The binder covers an acid-rich, mostly helical face of its target, a nucleotidyltransferase domain-containing protein from Bacillota, along with the neighboring strands and loops. All structures and binding outcomes here are computed predictions, with no affinity measurements behind them.

Target sequence: MEQAIWEELAEGMANILGDKLEAVILYGSYARGTQDAESDIDIALILRGKPDRNTADHLQDFLTDMDIKHGKLFSVVDIDADRFVRLQNVLPFYRNIQTEGVVLWKTA

Starting binder, a helical miniprotein of 82 residues: MTEEEIKEEMRLIARRQWEKFEATGGNVKDPYSFLTEEDREIMKFMSPAQRRLLKKIIKRHWERVKNQGPSPELRRQLEALQ

The two are predicted to dock like this:
């Protein structure tokens, strides 16, 4: 059941974001298995550059559809791919995503 | 209202909020400032869980539009004031 949700999320994001998308990473309580019924689903989007307005609009529509379909908020943070690699040993937030996160999708 | 009708109204309200945030760059004190009386009447048909979810969606929209920076149209207008 949850694996199907992760696949749906990852496929949709990859289709919308195209070659700007480096990775989709689940983190936070869902990645640790400590979530409760009110927990948001925390997602890190590792991006190569900033999407244009039309792509951002499409992503927001997709996220809203996913939220309503599954009854849970997808809380999404965008992280620049170069910064993620460079600062993973400097910024605790990036290190935690790197060590505790579950990679749902990664570019080849 | 049916469950499907309620979900459709949630989508419509969320889309209108996104559009208003894009037009203003999210420059409001309160992410719920654009909810109209009509919106609030429709929200009375939602369960408490659905209302909480919709408010979370609206707040996420607000936060994300602020991270985008001003639209090209708004940026051009702000630069013209310089």

Each mutant is compared with the parent sequence, the best design so far. Mutations always belong to the binder, and the residues they touch belong to the target.

What does W18R+Q68G do? W18, in helix 1, hydrogen-bonds to D57 and packs against it and Q60, while the loop residue Q68 grazes R53 and A56. The pair is predicted to boost binding and becomes the parent sequence. R18 forms salt bridges with D57 and D61, G68 makes no lasting contact, and binder helix 4 gains packing on target P92, F93 and Y94. Charge pairing or a more flexible loop could be responsible.

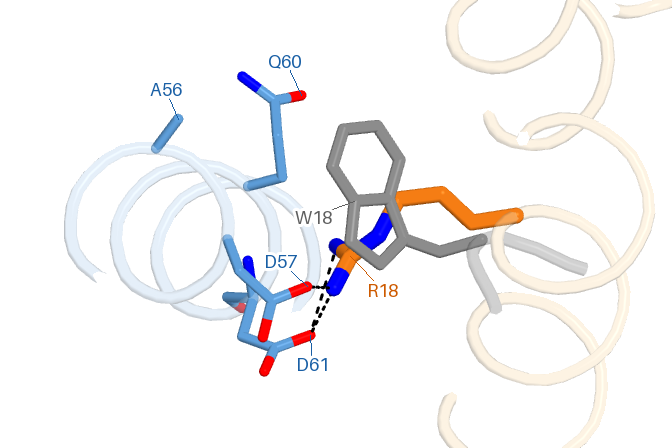
W18R near target D57, Q60 and D61, with the old side chain gray, the new one orange and target residues blue. Each close-up shows one of several predicted models, with close polar atoms joined by dashes; some don't hold up in repeat predictions, and the text doesn't count them.

How does M10E+L53E+Q77F fare? M10 in helix 1 rests on I68, L53 in helix 3 nestles among D67, G71, K72 and L73, and Q77 in helix 4 touches P92 and F93. Predicted binding diminishes sharply, and no reliable bound arrangement emerges. Placing acids at two hydrophobic contacts is a plausible cause, though no mutation is isolated.

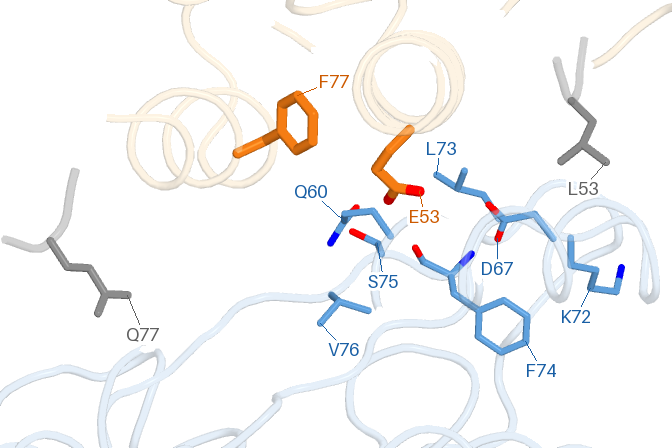
L53E and Q77F overlaid on the parent's pose, with target Q60, D67, K72 and L73.

What about M10Y+S71F? M10 packs on I68, and S71, in the loop before helix 4, brushes V77 and F93. This mutant is predicted to diminish binding greatly. Y10 still meets I68, but the binder shifts, F71 lands on L59 and D78, and binder L74 leaves target F93 and Y94. The added bulk may not fit the original arrangement.

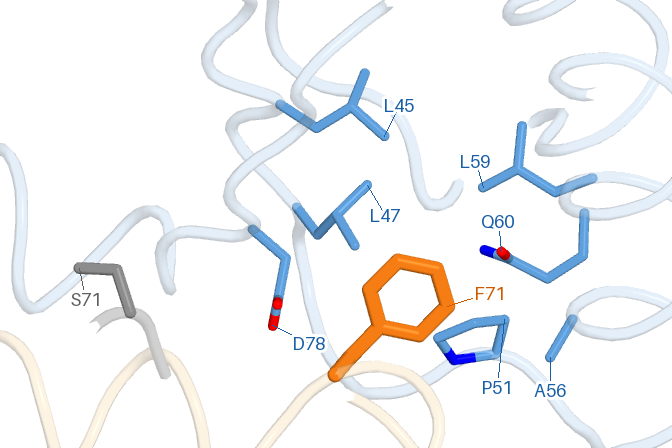
S71F near target L59 and D78, with the old binder overlaid on the new pose.

What happens with K56P? This helix 3 lysine forms a salt bridge with D40, hydrogen-bonds to the E38 backbone and lies against L73. The mutation is predicted to diminish binding severely, leaving no trustworthy pose. Proline removes the charge and probably distorts the helix too.

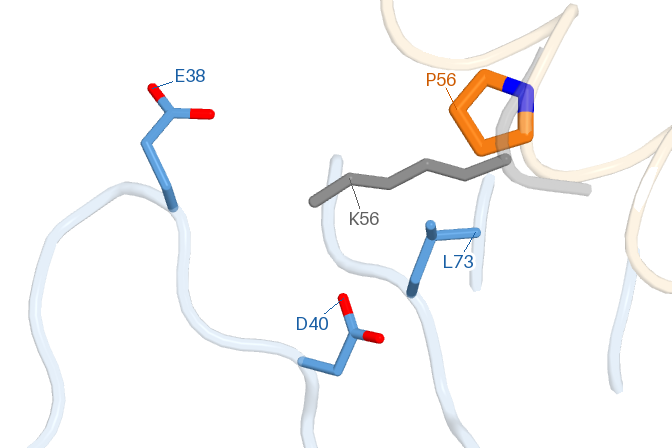
K56P beside target E38, D40 and L73.

Where does M10S+L78P lead? M10 covers I68, and L78 in helix 4 sits against L91. A large drop in binding is predicted. The binder moves, S10 only skims T64 and I68, and P78 has no stable partner. Two lost hydrophobic contacts and a proline within a helix could all contribute.

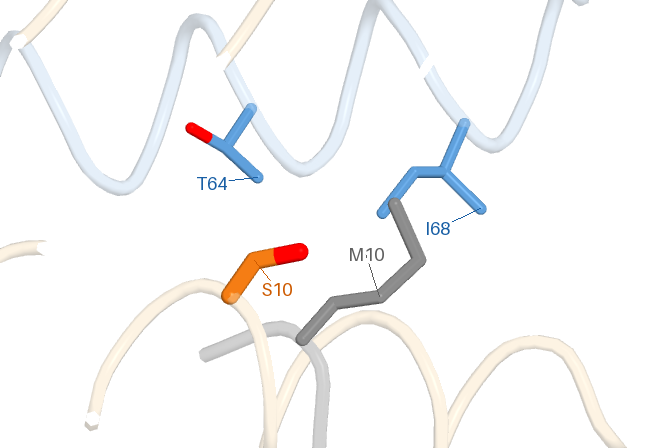
M10S near target T64 and I68, with the old binder overlaid on the new pose.

How does E73I+L78H compare? Both are in helix 4, where E73 lightly touches F93 and L78 packs on L91. Together they are predicted to diminish binding. In a shifted pose, I73 meets L59 and D78, H78 loses hold of the target, and binder R64 loses its salt bridge to target D78. The new packing apparently fails to repay those losses.

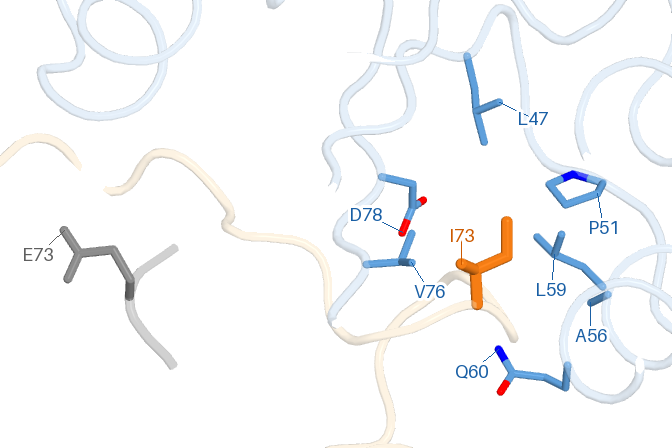
E73I near target L59 and D78, with the old binder overlaid on the new pose.

What is the effect of L53Q? The leucine lies against D67, G71, K72 and L73. This mutation is predicted to diminish binding substantially. Q53 hydrogen-bonds to the backbones of D67 and K72 but retains packing only on G71, while binder K56 trades its salt bridge with target D40 for one with E38. Hydrogen bonds seem a poor substitute for leucine's close fit.

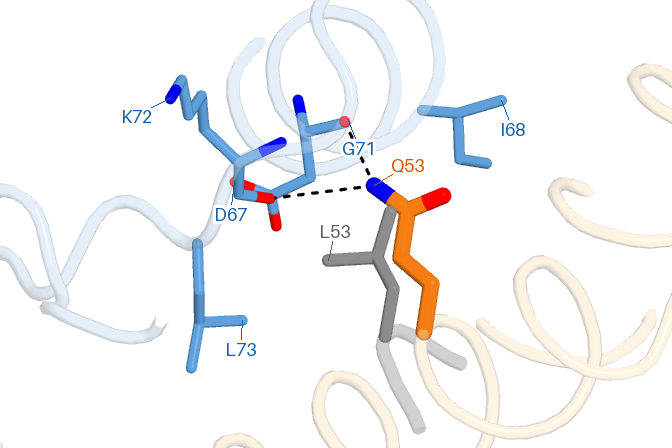
L53Q among target D67, G71, K72 and L73.

What comes of R18M+R60A? R18 pairs with D57 and D61. R60, in helix 3, pairs with D67, packs on L73 and hydrogen-bonds to T64 and the F74 backbone. Predicted binding falls steeply. M18 scarcely reaches Q60, and A60 keeps only L73. Stripping polar contacts from two helices at once may be the cause, but their shares cannot be separated.

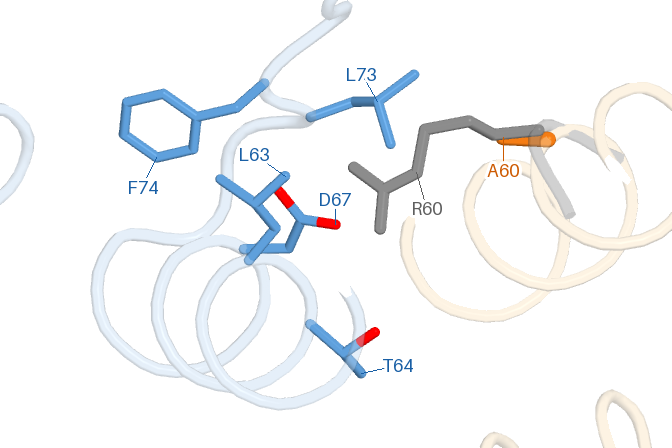
R60A near target T64, D67, L73 and F74.

Does K7N change anything? K7, early in helix 1, leans on I68. The swap is predicted to diminish binding. N7 still touches I68, so the contacts offer no explanation, although asparagine is generally less favorable in a helix.

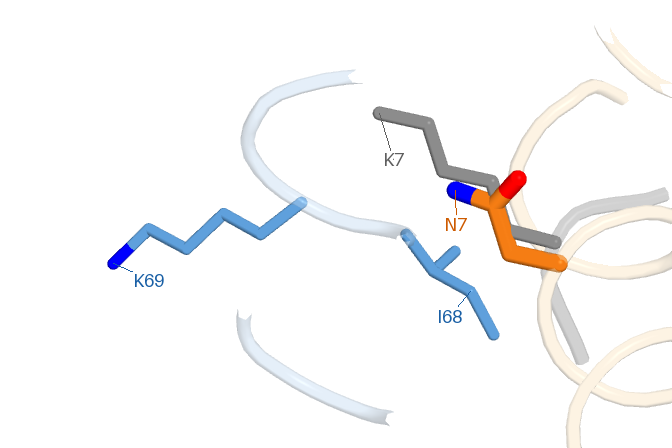
K7N beside target I68 and K69.

How does P70E perform? P70, in the loop before helix 4, makes only glancing contact with V77. The mutation is predicted to boost binding and joins the parent sequence. E70 forms a salt bridge with R83, binder G69 makes a backbone hydrogen bond with target D78, and binder S71 settles onto V77 and F93. Replacing proline probably lets the loop fit the target while adding a complementary charge.

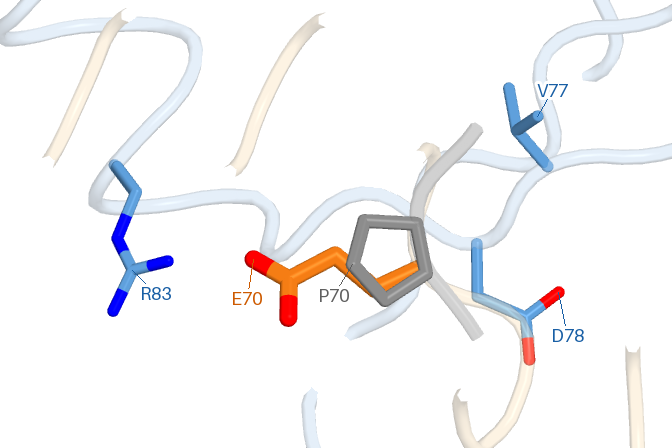
P70E near target V77, D78 and R83.

What follows from R15K? R15, in helix 1, forms salt bridges with D57 and D61. Predicted binding is essentially unchanged, so the parent sequence stays. Lysine makes both bridges, suggesting that either basic residue serves.

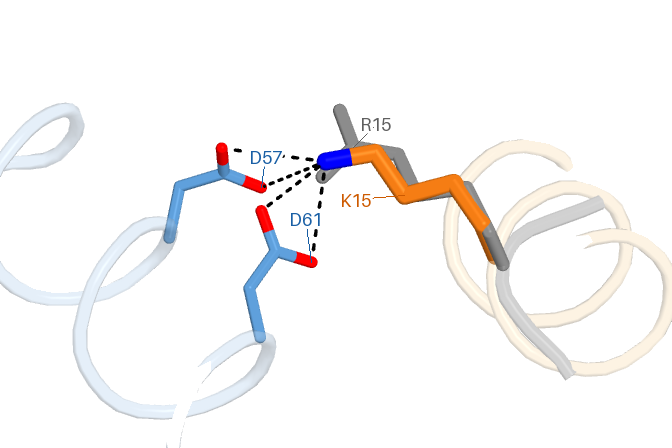
R15K facing target D57 and D61.

What does R18W+K55E+Q77E bring? R18 engages D57, Q60 and D61, K55 in helix 3 has no regular partner, and Q77 packs on P92 and F93, hydrogen-bonding to the latter's backbone. The mutant is predicted to leave binding about level and is not kept. W18 gives up the salt bridges but still touches D57 and Q60, E55 stays free, and E77 preserves glutamine's contacts. A new bridge from binder E22 to target R53 may compensate.

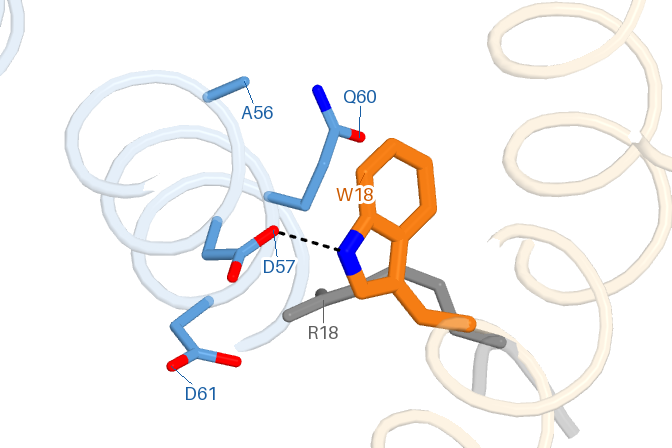
R18W near target D57, Q60 and D61.

How about R18H+L53F+I57S? R18 pairs with D57 and D61, L53 lies against D67 and G71 to L73, and I57 in helix 3 packs on T64 and D67. The combination is predicted to diminish binding markedly. H18 hydrogen-bonds to D57 without salt bridges, F53 adds I68 to its contacts, and S57 hardly reaches the target. A larger neighbor may not make up for the missing isoleucine, though any of the three could be at fault.

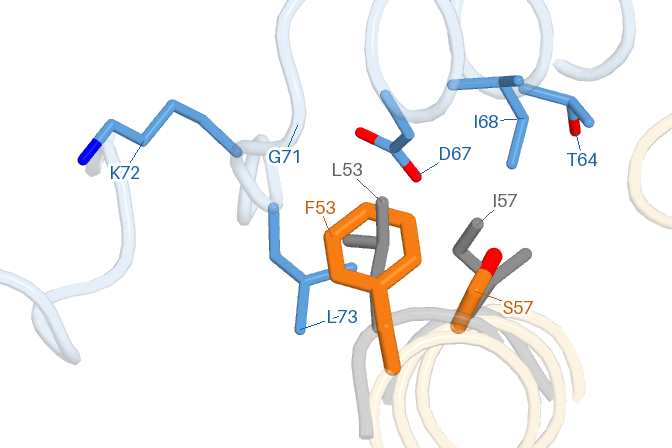
L53F and I57S near target T64, D67, I68 and L73.

What results from I57M+L78Q? I57 touches T64 and D67, and L78 now rests on R83 and L91. The prediction is for greatly diminished binding. M57 extends to I68 and L73, but binder M10 and R11 lose their packing on target I68, and Q78 only grazes its neighbors. Methionine may crowd helix 1, or glutamine may loosen helix 4.

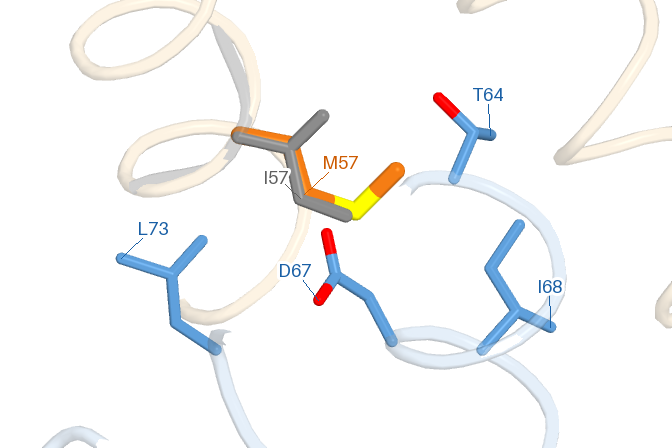
I57M among target T64, D67, I68 and L73.

How does R15K+L74A+E79K behave? R15 bridges D57 and D61, while in helix 4, L74 packs on F93 and Y94 and E79 has no lasting contact. These mutations are predicted to boost binding, and all three enter the parent sequence. K15 and A74 keep the same partners, and K79 remains free. The contacts do not explain the gain. Since R15K alone was neutral, a closer fit by alanine or lysine's charge near an acidic target may be responsible.

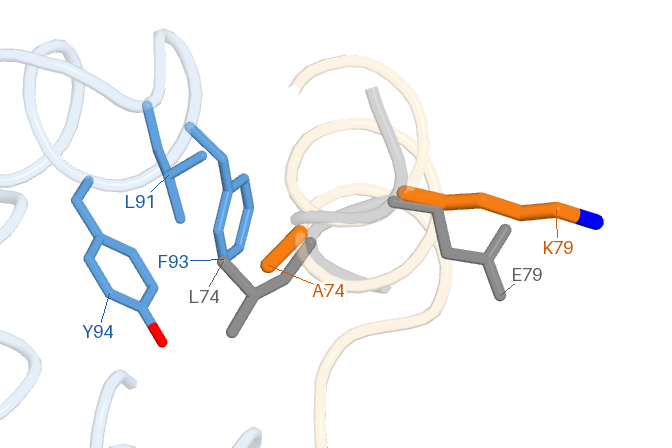
L74A and E79K, with target L91, F93 and Y94.

What happens with K15F+E22I+R64F? K15 pairs with D57 and D61, E22 in helix 1 sits near the like-charged D57, and R64 in helix 3 packs on Q60 and pairs with D78. Little change in binding is predicted, and the mutant is set aside. F15 brushes D61, I22 has no steady partner, and F64 lies on A56 and Q60. Relieved repulsion and new packing may offset the lost salt bridges.

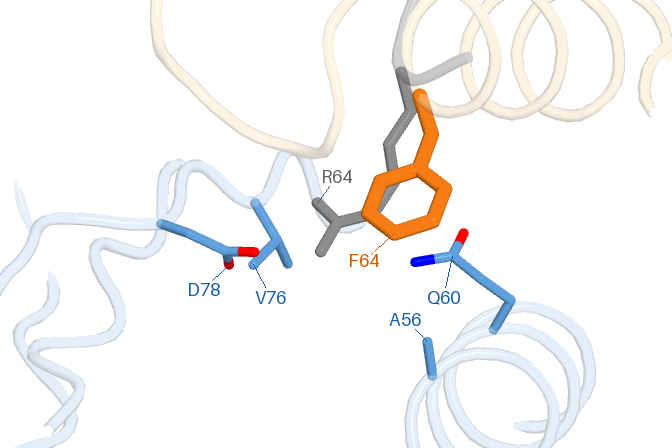
R64F near target A56, Q60 and D78.

What does R60M do? R60 pairs with D67, hydrogen-bonds to the F74 backbone and packs on L73. Predicted binding holds roughly steady, so the parent sequence stands. M60 keeps only the L73 contact, suggesting that a long nonpolar side chain can stand in for arginine here.

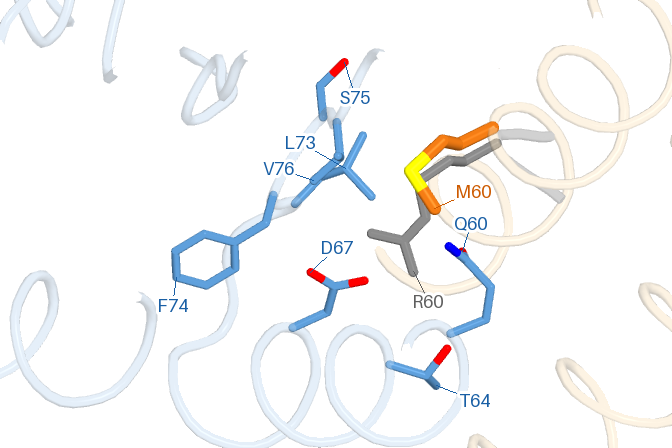
R60M near target D67, L73 and F74.

How does R18W+Q77E turn out? R18 contacts D57, Q60 and D61, and Q77 contacts P92 and F93. Binding is predicted to stay much the same, and neither mutation is kept. W18 hydrogen-bonds to D57 and packs on Q60, while E77 mimics glutamine. Tryptophan's repeated tolerance hints that Q68G contributed to the first gain, although that mutation was never tested alone.

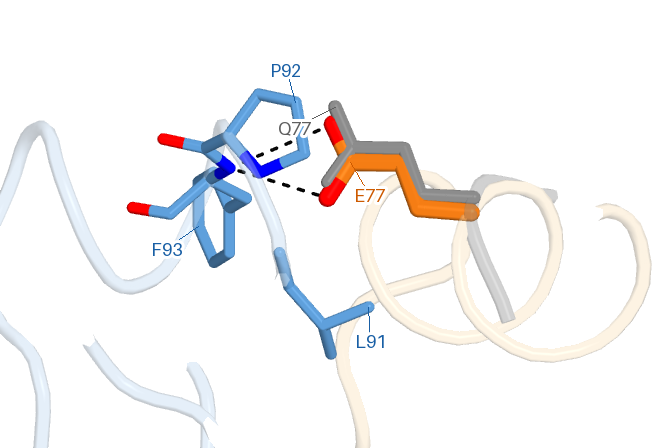
Q77E beside target L91, P92 and F93.

The best design overall carries R15K+W18R+Q68G+P70E+L74A+E79K. It is predicted to bind far better than the start, with a confidently modelled interface.

Final sequence: MTEEEIKEEMRLIAKRQREKFEATGGNVKDPYSFLTEEDREIMKFMSPAQRRLLKKIIKRHWERVKNGGESPEARRQLKALQ

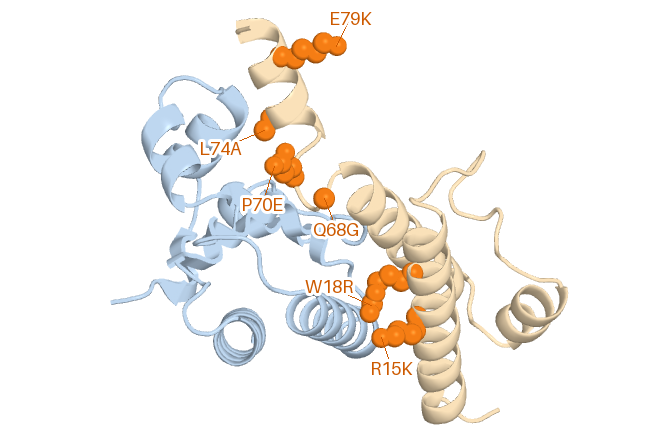
The final complex, with the target pale blue, the binder pale orange and side chains that differ from the start as orange spheres.

The predictions favor a binder that combines hydrophobic packing with well-placed charges. In helix 3, they favor L53 against target G71 to L73 and K56 beside target E38 and D40, the positions where single mutations cost most. Binder M10, I57 and L78, on target I68, T64 and L91 respectively, also look worth keeping, though they were only changed alongside other residues. Binder K7 is preferred to asparagine.

In the loop, the favored design has glycine at binder position 68 and glutamate at 70, facing target R83, with the small S71 and A74 against target F93. There is more freedom elsewhere on the binder: arginine or lysine at 15, arginine or tryptophan at 18, arginine or methionine at 60, and glutamine or glutamate at 77.

The predictions argue against prolines in the contacting helices and polar replacements for the hydrophobic contacts, and more tentatively against bulky hydrophobic residues at binder positions 71 and 73, which accompanied shifts in the pose.